The binder in this run, an antibody Fv, covered a patch where strands of its target meet a helix, with aromatic and aliphatic side chains lying among charged ones. The target was a ubiquitin-like domain-containing protein from unclassified Candidatus Arthromitus, possibly just one domain of it.

Target sequence: MVYIQVCIPEKNRIYDFKISTQLNIATLKSLILEAVYNVKYDNEFIRENYLFLSFNDNKKLEDDLTIDDYAIHNGEKFLLI

Starting antibody: VH: QVQLVQSGAEVKKPGSSVKVSCKASGGTFSRNAVSWVRQAPGQGLEWMGWIVPRNGQTNYAQKFQGRVIITADESSNTAYMELNSLKSEDTAVYYCAKSYFGTVDNNFIYLLAPFDIWGQGTMVTVSS VL: DIVLTQTPLSLPVSLGDQASISCRSSQSLLDSNGFTSFHWYLQKPGQSPKLLIYKVSNRESGVPDRFSGSGSGTDFTLKISRVEAEDLGVYFCSQITFDLPVTFGAGTKLELK

Residues are numbered sequentially along each chain, not by an antibody scheme, and the binder's are marked heavy or light. At the start, heavy CDR-H3 lay against the target's Tyr15, Phe17 and Leu23, and light CDR-L1 covered the area around Tyr3. Salt bridges reached the target's Arg13, Asp16 and Glu34. Every structure and outcome here was computed, and none was tested in the lab.

## Light 33 and 54

The first variant changed light asparagine 33 to leucine and light tyrosine 54 to glutamate, and was predicted to bind worse than the starting design. Light Asn33 had rested against target Tyr3 and hydrogen-bonded to Asn74, a bond leucine's side chain cannot make. Light Tyr54 had lain against target Arg13. The variant could not be placed reliably on the target, and either mutation could have been responsible.

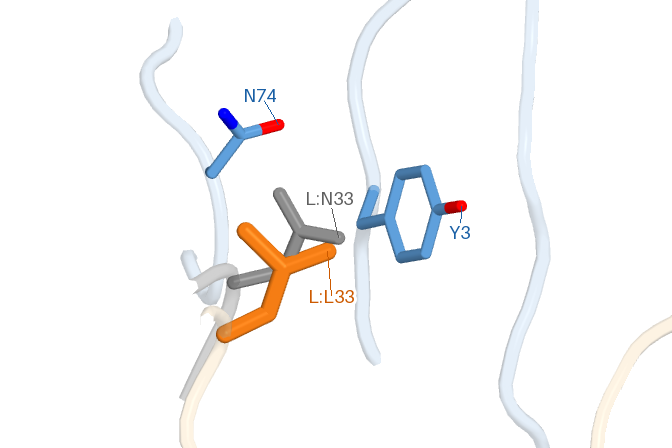
Light asparagine 33 to leucine near target Tyr3 and Asn74, with the old side chain gray, the new one orange and target residues blue. Here and below, any dashes link polar atoms that lie close in one sampled model; only those that persist from model to model count as bonds in the text.

## Serine at heavy 110

Changing heavy tyrosine 110 to serine also scored below the start. The tyrosine had only grazed target Asp16, Phe17 and Lys18, so its contacts hardly explain why the model no longer found a dependable binding arrangement.

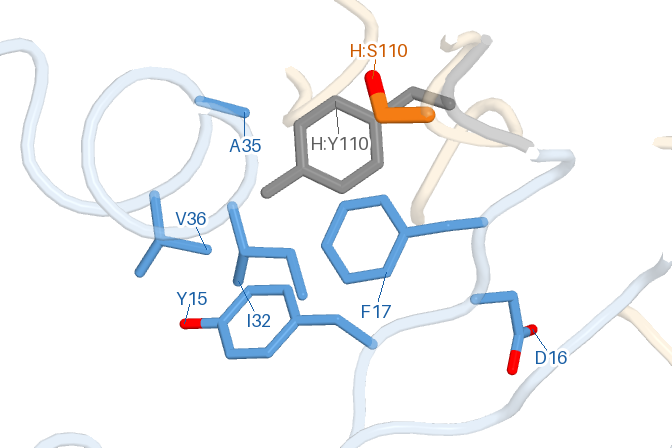
Heavy tyrosine 110 to serine, with target Tyr15, Asp16 and Phe17.

## Lysine at heavy 31

Heavy arginine 31 to lysine left predicted binding about the same. Both side chains leaned on target Glu34 and formed a salt bridge with it, suggesting that either long, positive residue could serve. The arginine stayed.

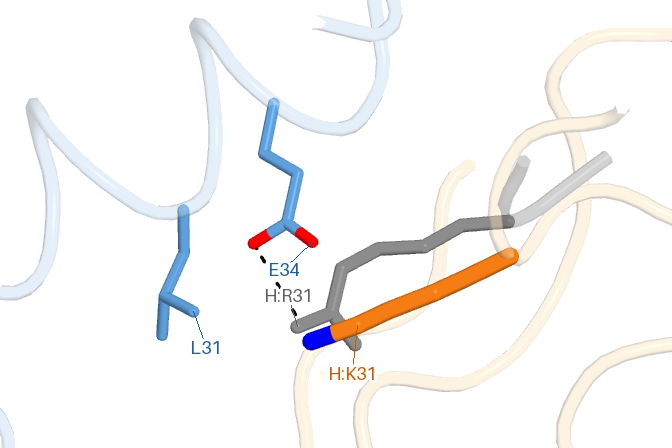
Heavy arginine 31 to lysine, with target Leu31 and Glu34.

## Tryptophan at heavy 110

With heavy tyrosine 110 changed to tryptophan, the antibody was predicted to bind more weakly. As with serine, no trustworthy complex emerged. Neither shrinking nor enlarging this lightly engaged side chain had helped, so the starting design remained the current lead.

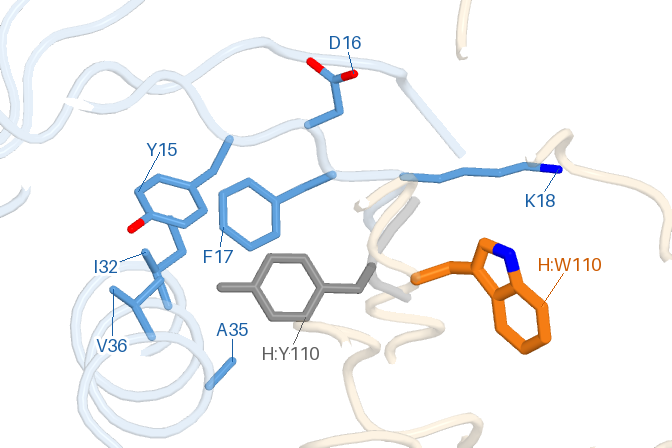
Heavy tyrosine 110 to tryptophan, with target Asp16, Phe17 and Lys18.

## Heavy 105 and 110

Heavy aspartate 105 to glycine, together with heavy tyrosine 110 to glutamate, scored far above the start and became the current lead. Heavy 105 had no lasting target contact before or after. Heavy Glu110 replaced the tyrosine's glancing contacts with a hydrogen bond between its backbone and that of target Lys18, and light Tyr54 gained one to the backbone of target Ile14.

Glycine's flexibility may have helped the loop settle along the strand, or glutamate may have suited the nearby lysine, though no salt bridge appeared. Neither mutation was tried alone, so the credit belongs to the pair.

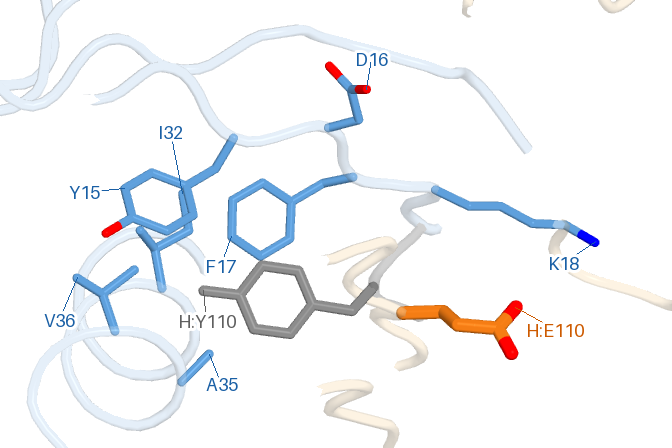
Heavy tyrosine 110 to glutamate, with target Asp16, Phe17 and Lys18.

## Tyrosine at light 35

Light phenylalanine 35 to tyrosine was predicted to bind better and was carried forward. The phenylalanine had covered target Tyr3, Ile4, Gln5 and Asp16. With tyrosine the antibody shifted, and the residue instead lay against target Ile14 and hydrogen-bonded to Lys77.

Heavy Tyr100 now touched Glu34 and Ala35 on the target's helix and hydrogen-bonded to Glu34. In exchange, heavy Asp116 lost its salt bridge to target Arg13, and light Asn33 left target Tyr3 and Asn74. The gain may have come from this wider reseating as much as from the added hydroxyl.

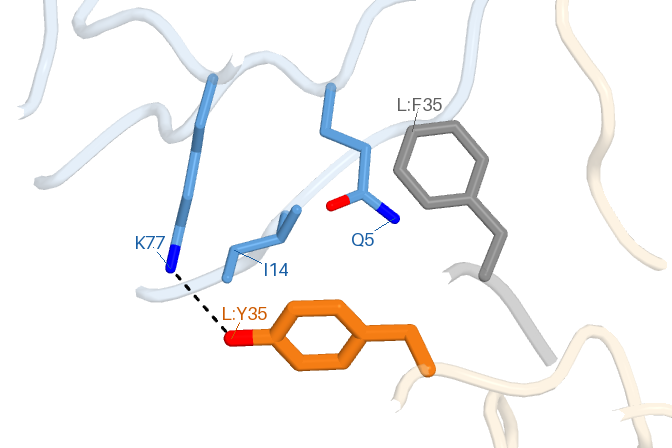
Light phenylalanine 35 to tyrosine, with target Gln5, Ile14 and Lys77, the old binder laid onto the new pose.

## Serine at light 36

Changing light threonine 36 to serine scored above the current lead, and this mutation was kept too. Neither residue held a steady contact with the target, but light Asp99 now nestled against target Tyr3 and hydrogen-bonded to it. Removing a methyl group perhaps let the light-chain loops adjust, which would make the effect indirect.

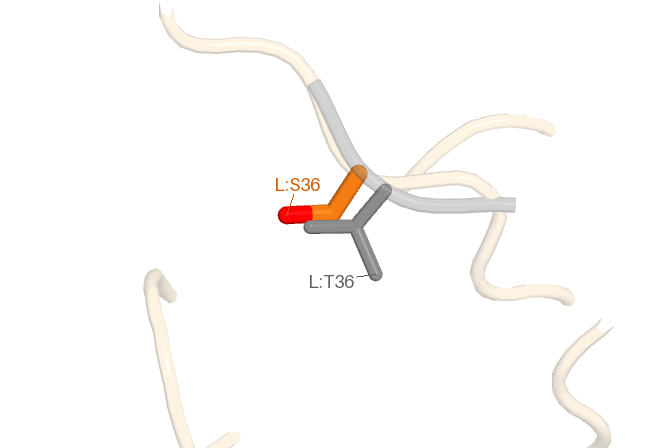
Light threonine 36 to serine, with no target residue near enough to draw.

## Leucine at light 35

Light tyrosine 35 to leucine made no real difference to predicted binding, and tyrosine was retained. Leucine still touched target Ile14 but gave up both the packing and the hydrogen bond with Lys77. That bond therefore seemed dispensable. Contact with Ile14, which tyrosine and leucine shared and phenylalanine had lacked, may have mattered more.

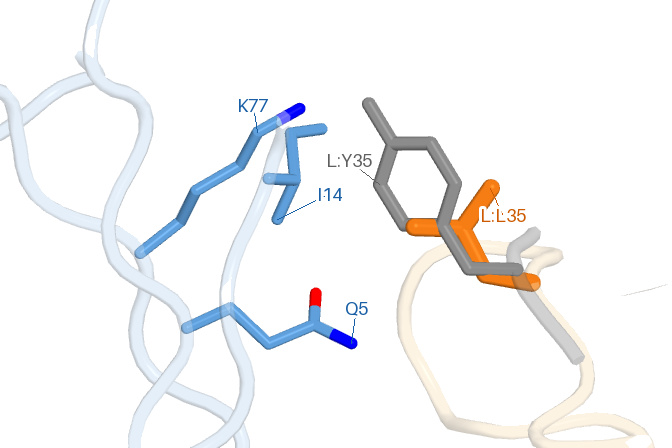
Light tyrosine 35 to leucine, with target Gln5, Ile14 and Lys77.

## Alanine at heavy 108

The variant with heavy phenylalanine 108 changed to alanine was predicted to bind far worse. In the current lead, the ring lay against target Met1 while the backbone hydrogen-bonded to Ser20. Alanine kept only part of that bonding and touched target Leu23 instead of Met1.

The antibody shifted, and heavy Tyr100 lost its hydrogen bonds to target Glu34 and the backbone of Leu31. New contacts, including a restored salt bridge from heavy Asp116 to target Arg13, did not compensate. The ring probably helped hold the whole loop in place.

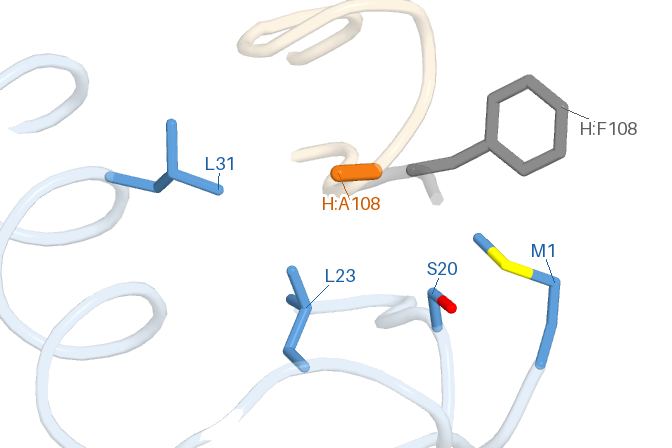
Heavy phenylalanine 108 to alanine, with target Met1, Ser20 and Leu23.

## Aspartate at heavy 106

Heavy asparagine 106 to aspartate scored level with the current lead and was not adopted. The two residues are similar in shape and both merely brushed target Ser20, so the new charge apparently had little to act on.

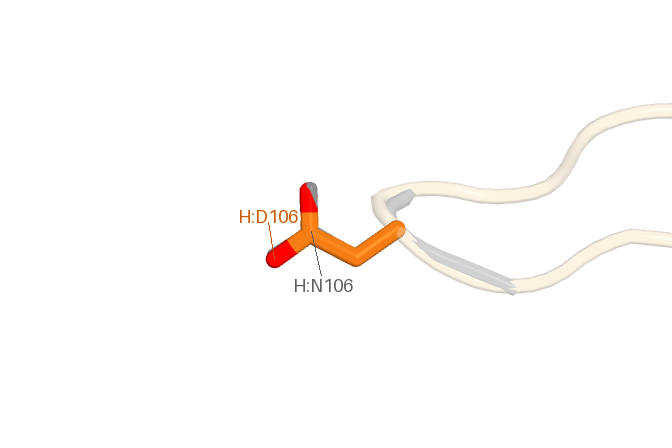
Heavy asparagine 106 to aspartate, with no target residue within drawing range.

## Heavy 104 and 111

Heavy valine 104 to tyrosine, combined with heavy leucine 111 to methionine, was predicted to bind much more weakly. Heavy Val104 had fitted against target Thr27 and Leu31, whereas tyrosine found no stable contact. Heavy Met111 kept the leucine's contacts with target Tyr15 and Phe17 and added Ala35. Heavy Tyr100 again lost its hydrogen bonds to the helix. Tyrosine may have been too bulky for the valine's place, but methionine could also have disturbed the fit.

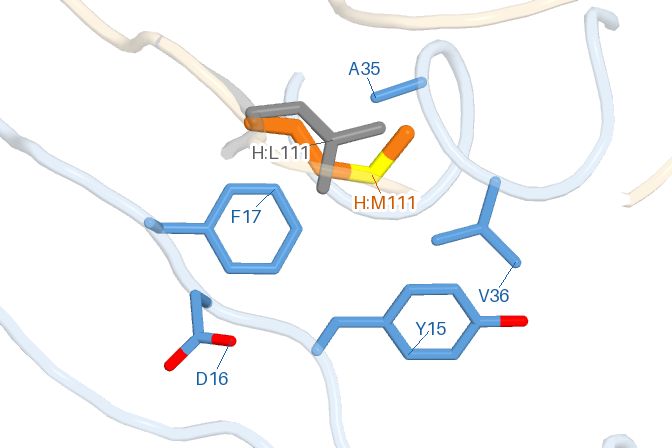
Heavy leucine 111 to methionine, with target Tyr15, Phe17 and Ala35.

## Aspartate at heavy 107

Changing heavy asparagine 107 to aspartate scored far below the current lead. Aspartate preserved the contacts with target Ser20, Gln22 and Leu23, and even added a hydrogen bond to Ser20. However, heavy Phe108 lost one of its own bonds to that serine, and heavy Tyr100 lost both to the helix. The carboxylate may have competed for Ser20 and pulled the loop out of position.

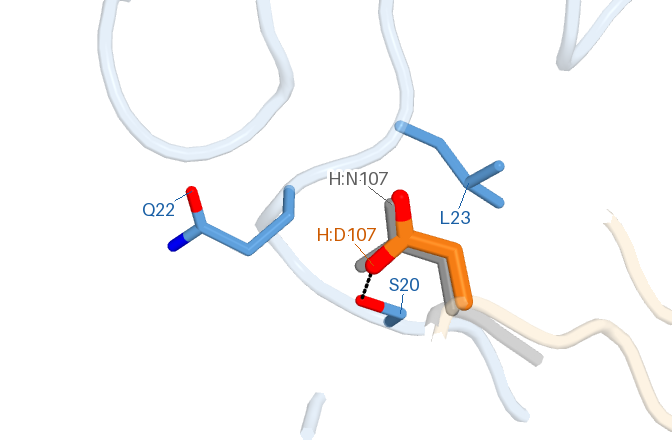
Heavy asparagine 107 to aspartate, with target Ser20, Gln22 and Leu23.

## Glycine at heavy 99

With heavy serine 99 changed to glycine, predicted binding was far worse. Neither residue engaged the target steadily, yet neighboring heavy Tyr100 lost its hold on target Leu31 and Glu34. Heavy Phe101 reached target Ala35 and light Asp99 formed a salt bridge with target Lys18, without offsetting the loss. Glycine plausibly loosened the base of the loop that positioned the tyrosine.

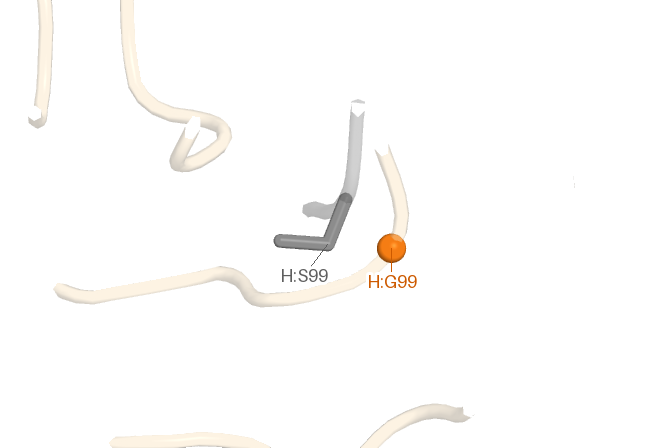
Heavy serine 99 to glycine, the old binder laid onto the new pose and no target residue close enough to show.

## Heavy 100 and 110

A variant pairing heavy tyrosine 100 to glycine with heavy glutamate 110 to tyrosine was predicted to bind far more weakly. Glycine gave up all of heavy Tyr100's contacts with target Leu31, Glu34 and Ala35. Heavy Val104 also slipped off target Leu31, and heavy Asn107 off Ser20.

The restored heavy Tyr110 kept the backbone bond to target Lys18, so that bond did not require glutamate. Losing the ring at heavy 100 was the likelier cause, although the two mutations were not separated.

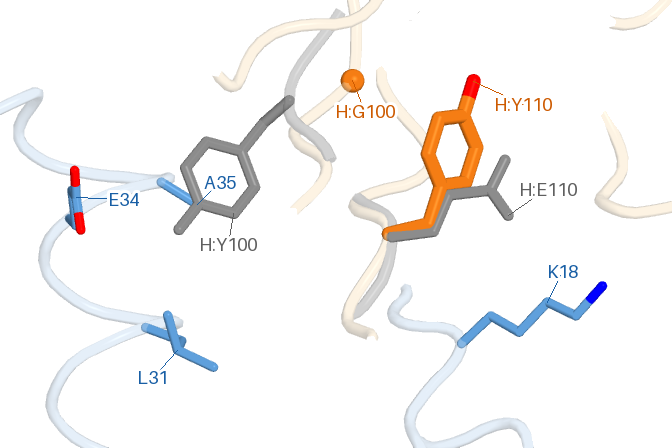
Heavy tyrosine 100 to glycine and glutamate 110 to tyrosine, with target Lys18, Leu31, Glu34 and Ala35.

## Leucine at light 54

Light tyrosine 54 to leucine scored about the same as the current lead, which stayed in place. Leucine lay against target Arg13 as tyrosine had, so this framework position did not appear to need a ring. Light Asp99 lost its contacts with target Tyr3 at no evident cost, casting doubt on whether they explained the earlier gain from light Ser36.

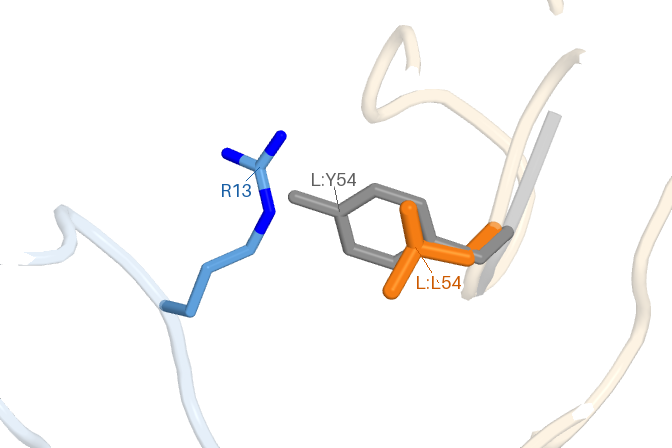
Light tyrosine 54 to leucine, with target Arg13.

## Isoleucine at heavy 108

Heavy phenylalanine 108 to isoleucine was predicted to bind much worse. Like alanine, isoleucine traded target Met1 for Leu23 and kept only part of the bonding to Ser20. Heavy Tyr100 lost its helix bonds, which a new salt bridge from light Asp99 to target Lys18 did not make up for. Hydrophobicity alone seemed insufficient, and the ring's reach or flat shape probably mattered.

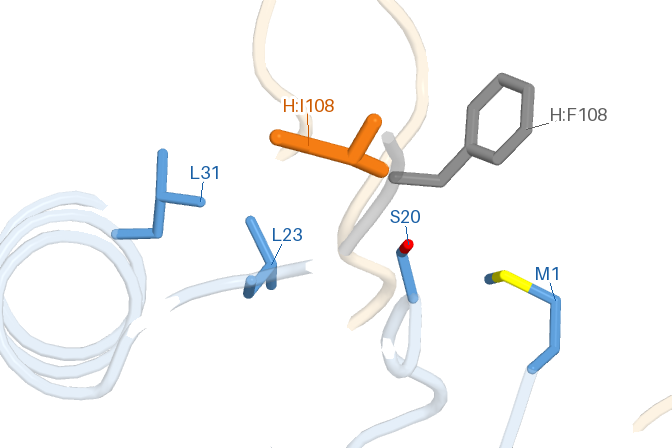
Heavy phenylalanine 108 to isoleucine, with target Met1, Ser20 and Leu23.

## Tyrosine at heavy 106

Changing heavy asparagine 106 to tyrosine scored far below the current lead. The faint contact with target Ser20 vanished and the antibody shifted. Heavy Arg54 gained a salt bridge to target Glu34, but heavy Tyr100 lost its bonds to the helix. Since aspartate had been tolerated, the loop may have needed a small polar residue here to keep its shape.

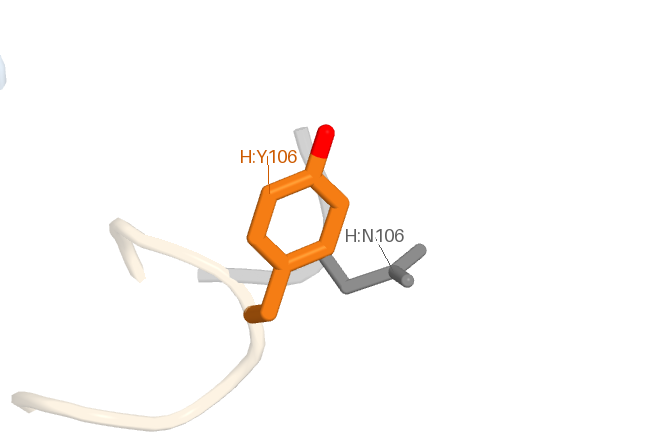
Heavy asparagine 106 to tyrosine, the old binder laid onto the new pose and no target residue near enough to draw.

## What the target wants

The best design carried heavy Gly105 and Glu110 with light Tyr35 and Ser36. It was predicted to bind far better than the start, with a confidently modelled interface.

Final antibody: VH: QVQLVQSGAEVKKPGSSVKVSCKASGGTFSRNAVSWVRQAPGQGLEWMGWIVPRNGQTNYAQKFQGRVIITADESSNTAYMELNSLKSEDTAVYYCAKSYFGTVGNNFIELLAPFDIWGQGTMVTVSS VL: DIVLTQTPLSLPVSLGDQASISCRSSQSLLDSNGYSSFHWYLQKPGQSPKLLIYKVSNRESGVPDRFSGSGSGTDFTLKISRVEAEDLGVYFCSQITFDLPVTFGAGTKLELK

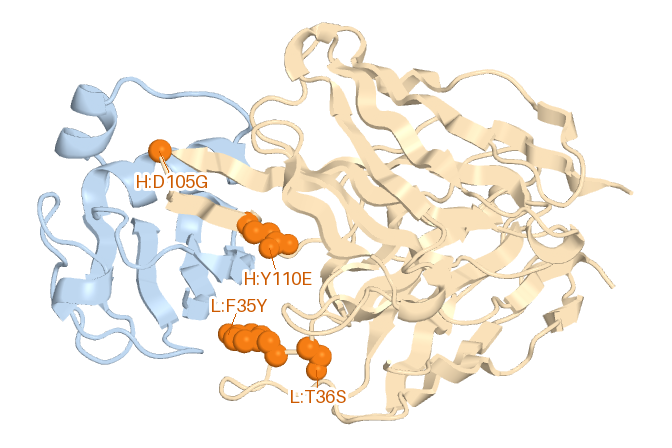
The whole final complex, with the target pale blue, the binder pale orange and side chains that differ from the start as orange spheres.

The predictions favor a CDR-H3 that grips the target's strand and helix together. Heavy Phe108, Glu110 and Leu112 made backbone bonds to target Ser20, Lys18 and Asp16, while hydrophobic heavy Val104, Ile109 and Leu111 covered the surface around target Tyr15, Phe17 and Leu31. Heavy Tyr100's hydrogen bonds to target Leu31 and Glu34 were missing in every variant that fell far below the current lead.

The modelled preferences were tyrosine at heavy 100, phenylalanine at 108, neutral asparagine at 107, and glycine 105 together with glutamate 110. There was more freedom at the edges: arginine or lysine at heavy 31 for target Glu34, and tyrosine or leucine at light 35 and 54 for target Ile14 and Arg13. Serine was preferred to threonine at light 36.

The predictions argue against glycine at heavy 99, a bulky ring at 106, aspartate at 107 and smaller aliphatic residues at 108. Above all, they favor preserving the loop's fit, because extra salt bridges elsewhere never made up for disturbing it.